Researcher: How does a nanobody grip a site where exposed methionines and glycines lie beside a polar, partly acidic helix? The target is thioredoxin from a Thermoplasmata archaeon.

Target: MPVEVTGSDYPEIAKRYPFLVIDCWAPWCGPCKQITPIVEQLHQQYKGTMTFGFLNTDENQELAMEFGIMGIPTVLVIKEGKHVDSLVGVMPKAEMERRLKGYL

Starting nanobody: QVQLVESGGGLVQAGGSLRLSCAASGYTSGLYAMGWYRQAPGKERELVAGILIETGYTYYADSVKGRFTISRDNAKNTVYLQMNSLKPEDTAVYYCAAVDRDRGWPDYWGQGTQVTVSS

The predicted pose of the binder on its target:
């Protein structure tokens, strides 16, 4: 299962997982529902290579703004504790996978 | 449904300051966030600064941290960008944007205001 990310545990999660991919969502975000199943599939597919997480931006607004998230869904790419990319908006699984594999 | 009007752009010498304003009108009760994007010729539009309407949390791009300050006046539905220590690299069209809570991403854009920083 993808990791639950919060403002309080993000620093430890970012240190623990060298390649962290965070699905930023909120309960009111209809388009986010298209991304969540893709993240779950990729989490299973890439176990041991990429770690996937969920960030509820409504419950973690300060952290979301530290990443500059003005819109959701947004998928954050964190490598070695550094924010290296943001994948903004809805996209197909194949496109997300292609973009993420570019960071391997 | 929401109209955004920017003002305050212009020509300024390097090291100078400008203050941009963005007034929101229409149905503003559903706004989640407002912010400033900029687009230089031949470049993609980039987020410069943002603010959450309800809580006031702010964001700044690394290139403007320490020089730019975003603020809001909720009574007037107005967001400001104070731009200090301006550099020629800050030359761009600056766009105000607003995010509707129901949509989750910027759906409303101003017409843009030109900022030109001369050396």
């Amino acid at each position: 299962m993808p990791v639950e990310v919060t403002g309080s545990d993000y620093p430890e999660i970012a240190k623990r997982y060298p390649f962290l991919v965070i699905d930023c969502w909120a309960p009111w975000c209809g388009p986010c529902k298209q991304i969540t199943p893709i993240v779950e599939q990729l989490h299973q597919q890439y176990k041991g290579t990429m770690t996937f997480g969920f960030l509820n931006t409504d419950e973690n607004q300060e952290l979301a703004m530290e990443f500059g998230i003005m819109g959701i869904p947004t998928v954050l790419v964190i490598k070695e504790g550094k924010h290296v990319d943001s994948l903004v908006g809805v996209m197909p699984k194949a496109e997300m996978e292609r973009r993420l594999k570019g960071y391997l | 449904q929401v109209q955004l009007v920017e003002s305050g752009g212009g020509l300024v010498q390097a090291g100078g300051s400008l203050r941009l304003s963005c007034a929101a009108s229409g149905y503003t009760s559903g706004l989640y966030a407002m912010g400033w994007y900029r687009q230089a010729p031949g470049k993609e539009r980039e987020l410069v600064a943002g603010i959450l309407i309800e809580t006031g949390y702010t964001y700044y791009a690394d290139s403007v941290k320490g020089r730019f300050t975003i603020s809001r006046d909720n009574a007037k539905n107005t967001v400001y960008l104070q731009m200090n220590s301006l550099k020629p690299e800050d030359t761009a069209v600056y766009y105000c944007a607003a995010v509707d809570r129901d949509r989750g991403w910027p759906d409303y854009w101003g017409q843009g205001t030109q900022v030109t920083v001369s050396s």

Modeller: It has to cover greasy surface without stranding polar groups. The structures here are models, and every binding outcome is a prediction drawn from them. Numbering is sequential along each chain. Replacements are always in the binder, and the residues they touch are the target's. The parent is the best design so far.

Researcher: The first step is Leu52Trp, in CDR2, where leucine rests against Gln61 and Met65. Keep it or drop it?

Modeller: Drop it; predicted binding suffers. No reliable bound arrangement emerges, perhaps because the indole is too bulky beside the target's helix.

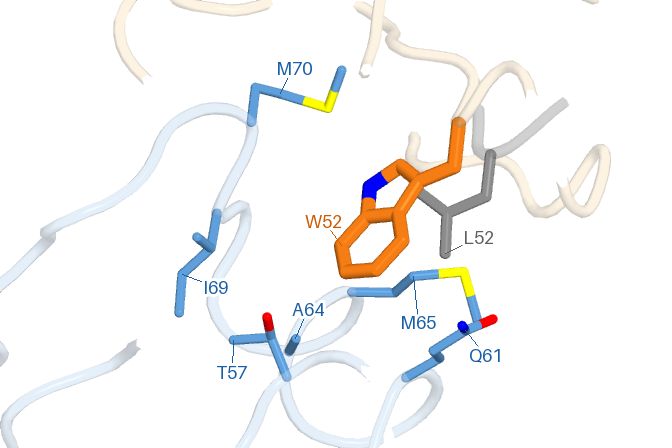
Leu52Trp near Gln61 and Met65, with the old side chain gray, the new one orange and target residues blue. These views use one predicted model apiece and draw its polar contacts as dashes; the discussion ignores those that don't recur across predictions.

Researcher: Leu52Thr/Asp102Ser changes that same leucine and a CDR3 aspartate that grazes Trp28. Upgrade or downgrade?

Modeller: A large predicted upgrade, and the new parent. Thr52 retains Met65, and Ser102 still grazes Trp28. Binder Tyr32 moves from Trp28 to Gln61, and binder Trp105 gains Gly89. Less bulk or less charge may let the loops settle, but neither replacement is isolated.

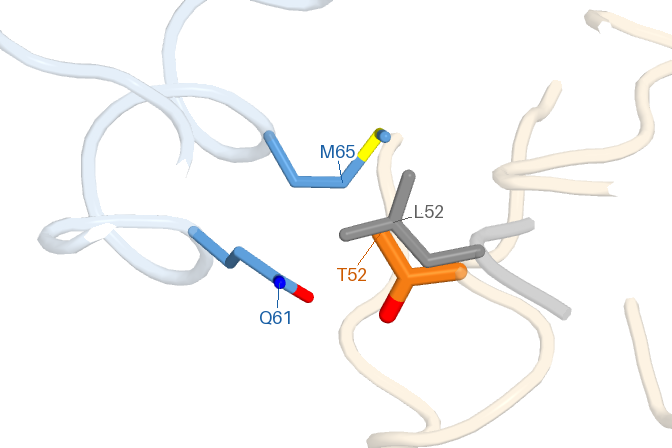
Leu52Thr beside target Gln61 and Met65.

Researcher: In Tyr57Trp/Val99Trp, the tyrosine lies across Gln61, Glu62 and Met65, and the CDR3 valine meets Met70. Would binding differ?

Modeller: Yes, it is predicted to be much weaker, with no convincing complex. Either enlargement could crowd the interface.

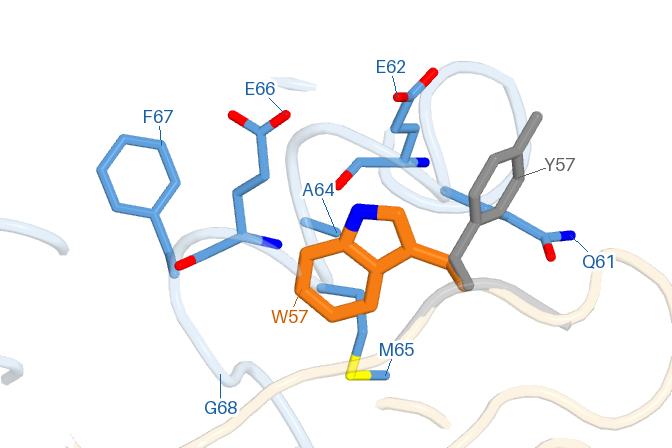
Tyr57Trp, overlaid on the parent's pose, near target Gln61, Glu62 and Met65.

Researcher: Met34Leu/Thr55Ser alters a CDR1 methionine that brushes Met70 and a CDR2 threonine hydrogen-bonded to Gln61. Would you keep it?

Modeller: No; predicted binding suffers badly. Both interactions survive, so the contacts don't explain the loss.

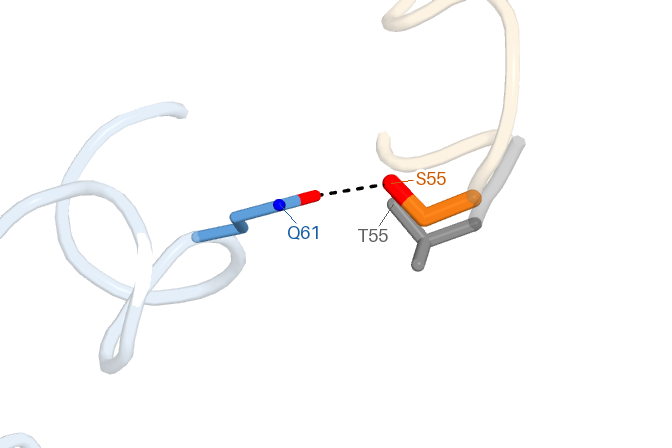
Thr55Ser beside target Gln61.

Researcher: Thr52Glu/Tyr57Thr changes two residues touching Met65, the tyrosine also covering Gln61 and Glu62. An upgrade or a downgrade?

Modeller: A steep predicted downgrade, without a dependable pose. Removing the ring could cost packing, and the added carboxylate may be unwelcome near an acidic helix.

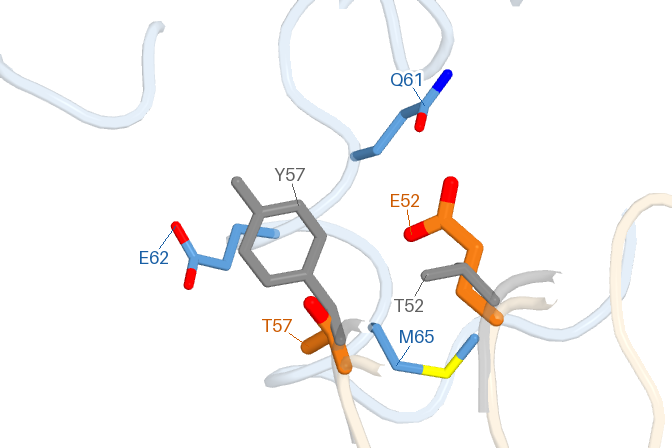
Thr52Glu/Tyr57Thr near target Gln61, Glu62 and Met65.

Researcher: Tyr59Gly removes a CDR2 ring lying against Met65, Phe67 and Gly68. Does it bind any differently?

Modeller: Yes, more weakly in the prediction. Glycine hardly reaches Met65. Binder Tyr37 picks up Met70, but that apparently cannot make up for the ring's broad coverage.

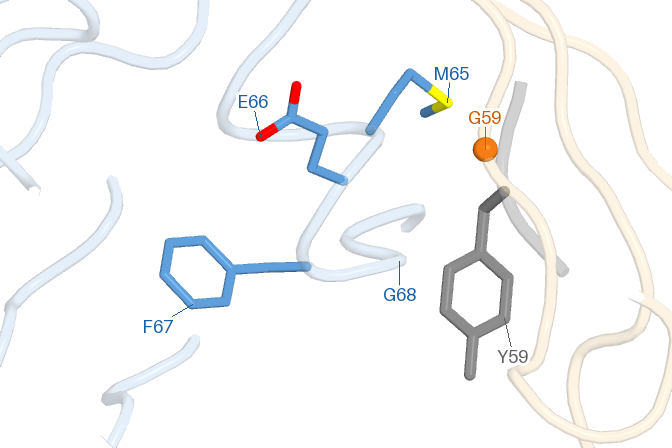
Tyr59Gly near target Met65, Phe67 and Gly68.

Researcher: Consider Gly50Asp/Gly104Gln. Gly50, in CDR2, skims Met65 and Met70, while Gly104, in CDR3, makes a backbone-to-backbone hydrogen bond with Ile72. Keep or drop?

Modeller: Drop it; predicted binding falls sharply, and the placement is uncertain. Burying a charge beside two methionines is a plausible cost, though the glutamine could contribute.

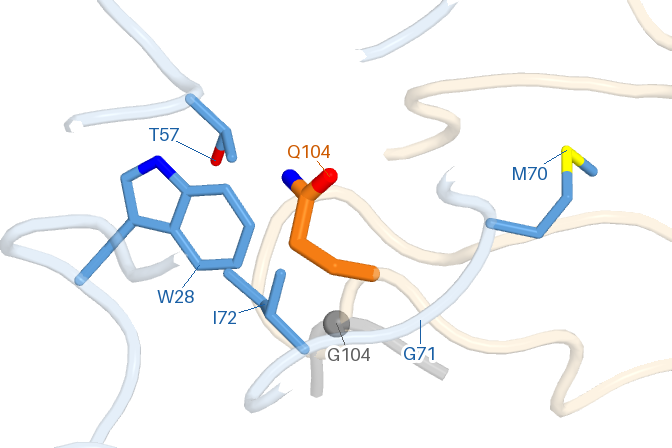
Gly104Gln, overlaid on the parent's pose, near target Trp28, Met70 and Ile72.

Researcher: Tyr32Phe/Met34Leu changes two CDR1 residues, one against Gln61, the other just reaching Met70. Upgrade or downgrade?

Modeller: A large predicted downgrade, although both contacts persist. The tyrosine's hydroxyl may matter, but the contacts reveal no cause.

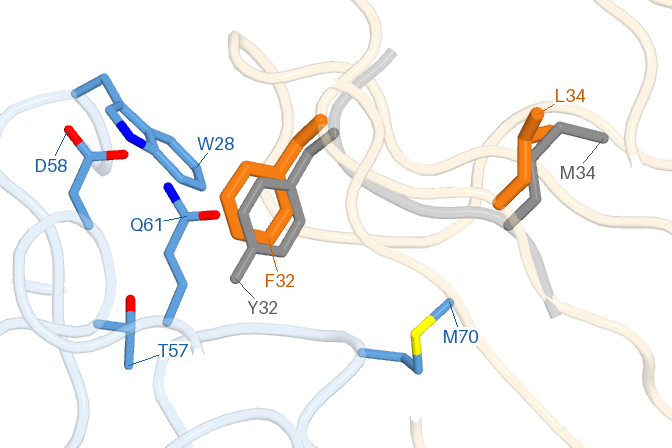
Tyr32Phe/Met34Leu near target Gln61 and Met70.

Researcher: Arg101Ser/Pro106Thr is in CDR3. The arginine leans on Trp28 and forms a salt bridge with Asp58; the proline brushes Met70 and Gly71. Would binding change?

Modeller: Essentially no, by the prediction, so the parent stays. Ser101 only grazes Asp58, Thr106 has no lasting contact, and the backbone bond to Ile72 goes. Binder Trp105 trades Val88 and Gly89 for target Thr57 and a hydrogen bond to Asp58, while binder Tyr32 gains Met65. Gains may offset losses.

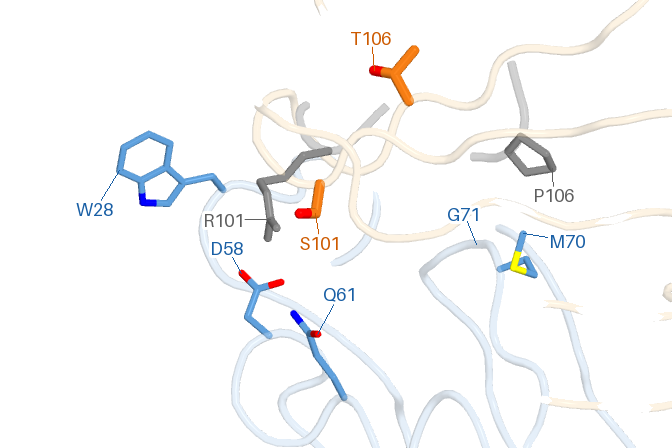
Arg101Ser/Pro106Thr near target Trp28, Asp58 and Met70.

Researcher: Tyr57Phe takes the hydroxyl off the ring covering Gln61, Glu62 and Met65. Keep it or drop it?

Modeller: Either way; predicted binding barely shifts, and the parent stays. Phenylalanine covers the same residues, suggesting that the ring does the work.

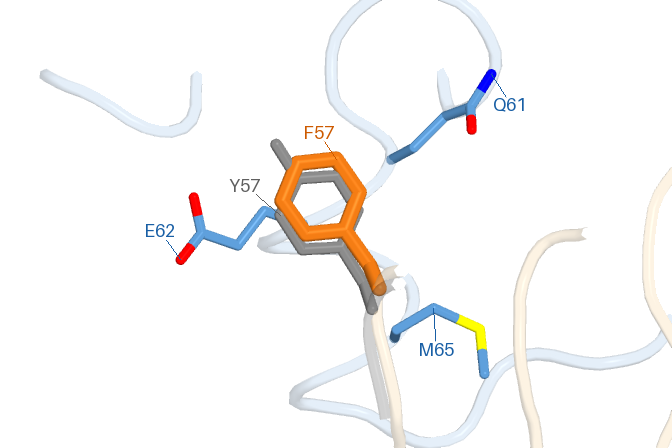
Tyr57Phe against target Gln61, Glu62 and Met65.

Researcher: Met34Leu/Gly104Phe changes the methionine near Met70 and the glycine bonded to Ile72's backbone. Upgrade or downgrade?

Modeller: A predicted upgrade, and it becomes the parent. Phe104 keeps that bond and nestles among target Trp28, Thr57, Ile69, Met70, Gly71 and Ile72, while binder Arg101 leaves Trp28. Leu34 still only brushes Met70. Filling a largely nonpolar hollow is the likely gain, though this step doesn't separate the two replacements.

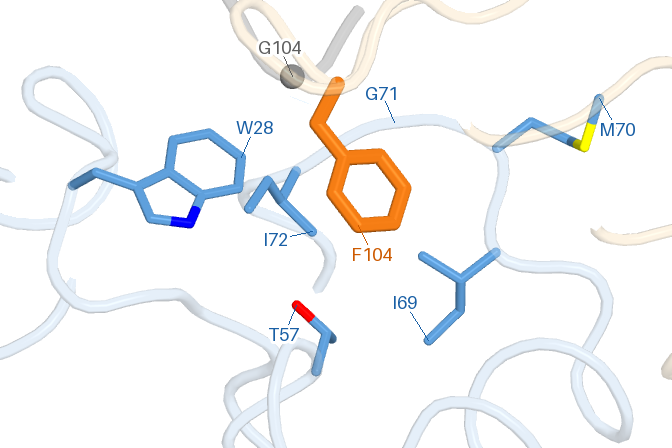
Gly104Phe among target Trp28, Thr57, Ile69, Met70, Gly71 and Ile72.

Researcher: Phe104Tyr/Trp105Ser changes that ring and its neighbour, which lies over Gly71, Ile72, Val88 and Gly89. Any difference in binding?

Modeller: Yes, it is expected to weaken. Tyr104 keeps the phenylalanine's contacts, but Ser105 merely skims Met70 and Gly71, and binder Ala33 loses Met70. Losing the indole's coverage is the likely cost.

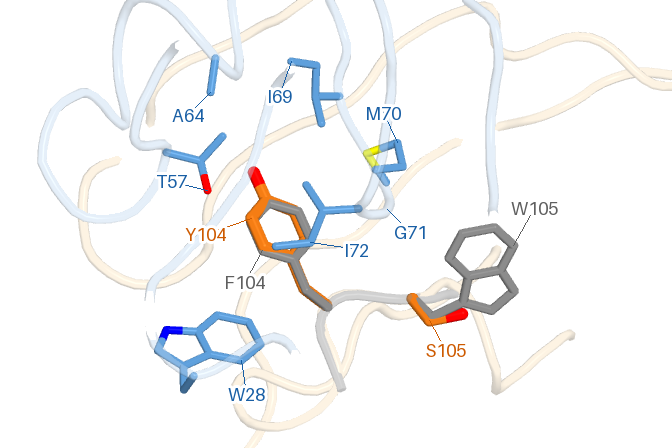
Phe104Tyr/Trp105Ser near target Trp28, Ile69, Gly71 and Ile72.

Researcher: And Phe104Tyr alone, in the hollow lined by Trp28, Ile69 and Ile72? Would you keep it?

Modeller: Keep it as the new parent; predicted binding improves. Binder Ala33 again loses Met70, but Tyr104 retains the ring's contacts and adds a hydrogen bond to Ile69's backbone, which probably repays burying the hydroxyl. This also pins the previous step's loss on Trp105Ser.

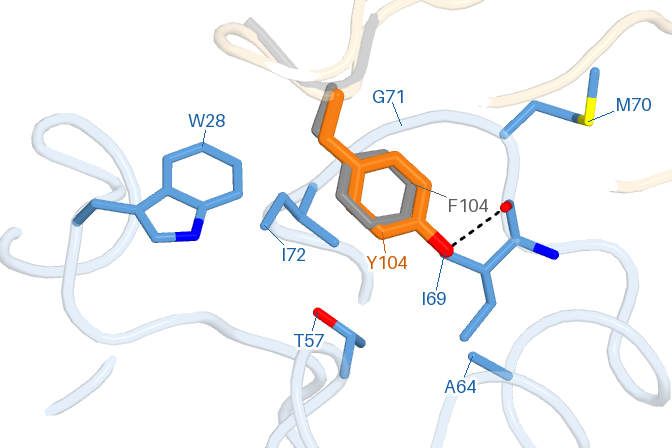
Phe104Tyr among target Trp28, Ile69, Met70 and Ile72.

Researcher: In Thr52Asn/Trp105Asn, the threonine touches Met65 and the tryptophan spans Gly71, Ile72, Val88 and Gly89. Upgrade or downgrade?

Modeller: A large predicted downgrade. Asn52 hydrogen-bonds to Gln61, Asn105 to Ile72's backbone, and binder Ala33 regains Met70. However, binder Tyr104 loses Met70 and its bond to Ile69. The new polar links seem poor compensation for lost packing.

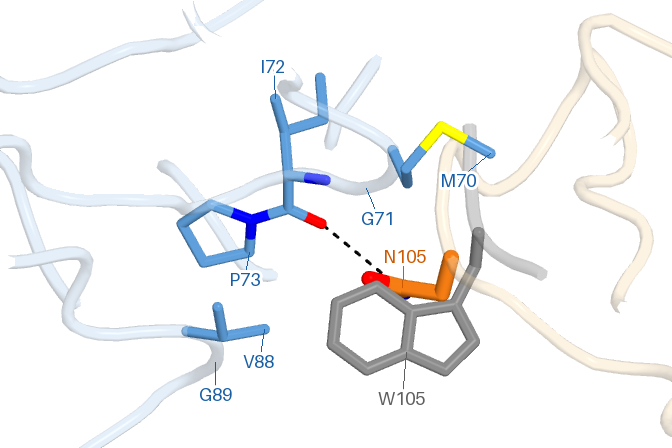
Trp105Asn near target Gly71, Ile72, Val88 and Gly89.

Researcher: Tyr32Thr/Trp105Asn replaces the ring against Gln61 and the same tryptophan. Would it bind differently?

Modeller: Yes, far more weakly in the model, with no trustworthy arrangement. Removing two aromatic supports may leave too little to position the loops.

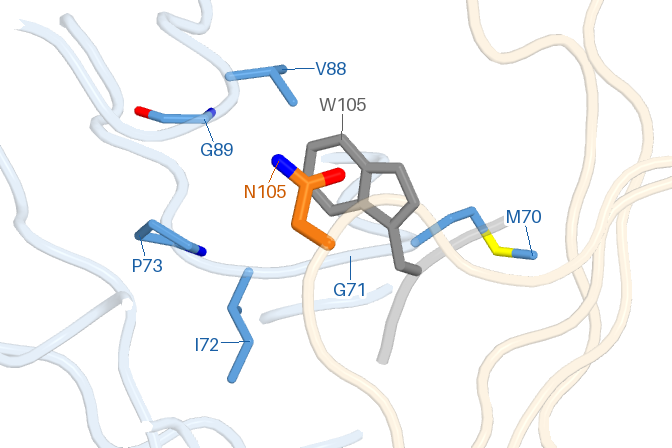
Trp105Asn near target Gly71, Ile72, Val88 and Gly89.

Researcher: Tyr57Met/Thr58Met changes the ring over Gln61, Glu62 and Met65, plus a binder threonine grazing Met65 and Glu66. Keep or drop?

Modeller: Drop it; predicted binding suffers greatly. Met57 holds Glu62 and Met65 but misses Gln61, and Met58 hardly touches Met65. Binder Tyr32 also loses Gln61, although binder Ala33 regains Met70. A flexible chain may cover the helix less well than a ring.

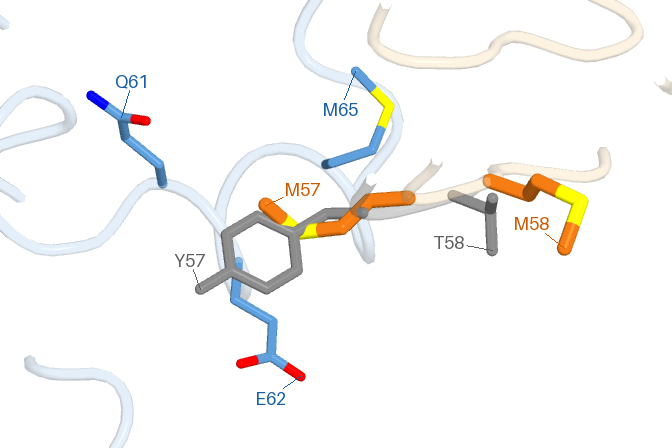
Tyr57Met/Thr58Met near target Gln61, Glu62 and Met65.

Researcher: Tyr57Arg/Ser102Asp changes that tyrosine and the serine at Trp28's edge. An upgrade or a downgrade?

Modeller: A severe predicted downgrade, with no credible docking. Nearby glutamates might seem to invite arginine, but the missing ring, the restored aspartate or both could outweigh any attraction.

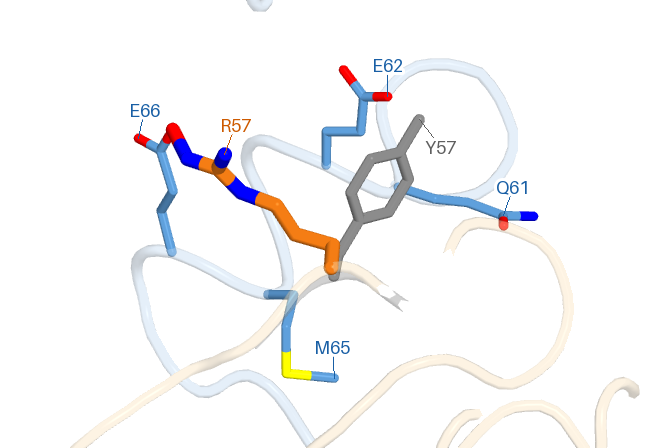
Tyr57Arg near target Gln61, Glu62, Met65 and Glu66.

Researcher: Ser102Asp/Tyr104Gly changes the serine near Trp28 and the tyrosine that fills the hollow and bonds to Ile69 and Ile72. Would binding differ?

Modeller: Yes, it is predicted to be much weaker. Asp102 makes no stable contact, and Gly104 keeps only the Ile72 backbone bond. Binder Arg101 engages Trp28 and Asp58, and binder Thr55 bonds to Gln61. Those apparently cannot offset an empty hollow, though the aspartate may share the blame.

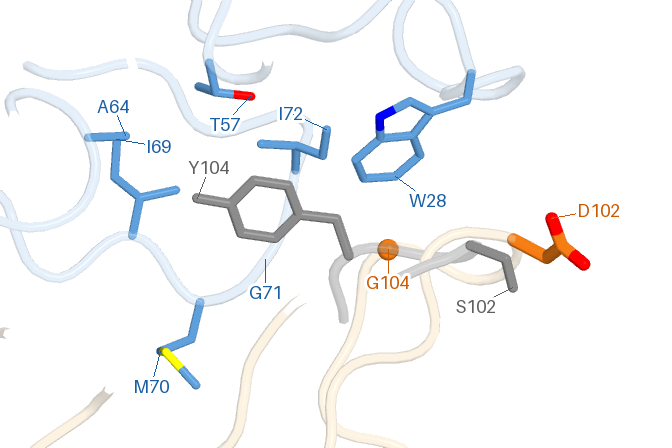
Ser102Asp/Tyr104Gly near target Trp28, Ile69 and Ile72.

Researcher: Which design comes out best overall?

Modeller: The one carrying Met34Leu/Leu52Thr/Asp102Ser/Gly104Tyr. It is predicted to bind far better than the start, with a confidently modelled interface.

Final nanobody: QVQLVESGGGLVQAGGSLRLSCAASGYTSGLYALGWYRQAPGKERELVAGITIETGYTYYADSVKGRFTISRDNAKNTVYLQMNSLKPEDTAVYYCAAVDRSRYWPDYWGQGTQVTVSS

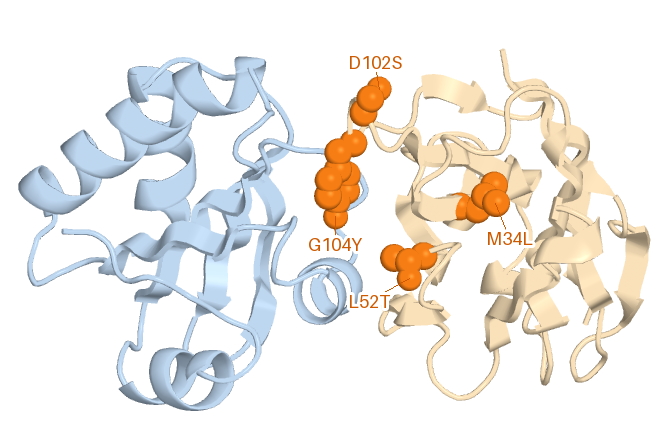
The final complex, with the target pale blue, the binder pale orange and side chains that differ from the start as orange spheres.

Researcher: So what does this target want from a binder?

Modeller: The predictions favor aromatic side chains in specific places. Binder position 104 does best with tyrosine, filling the hollow by target Trp28 and bonding to the backbones of Ile69 and Ile72. Binder Trp105 covers target Gly71, Ile72, Val88 and Gly89. Along the target's helix, binder position 57 accepts tyrosine or phenylalanine, Tyr59 covers Met65 through Gly68, and Tyr32 meets Gln61. The binder's nonpolar Leu47 and Val99 flank target Met70.

The models also favor compact Thr52 together with Ser102, though their separate contributions are unresolved, as is Leu34's. They argue against tryptophan at binder position 52 and against stripping the rings from 59 or 105. More tentatively, since these came in pairs, avoid non-aromatic residues at 57, acids at 50 or 52, and swapping broad packing for isolated hydrogen bonds.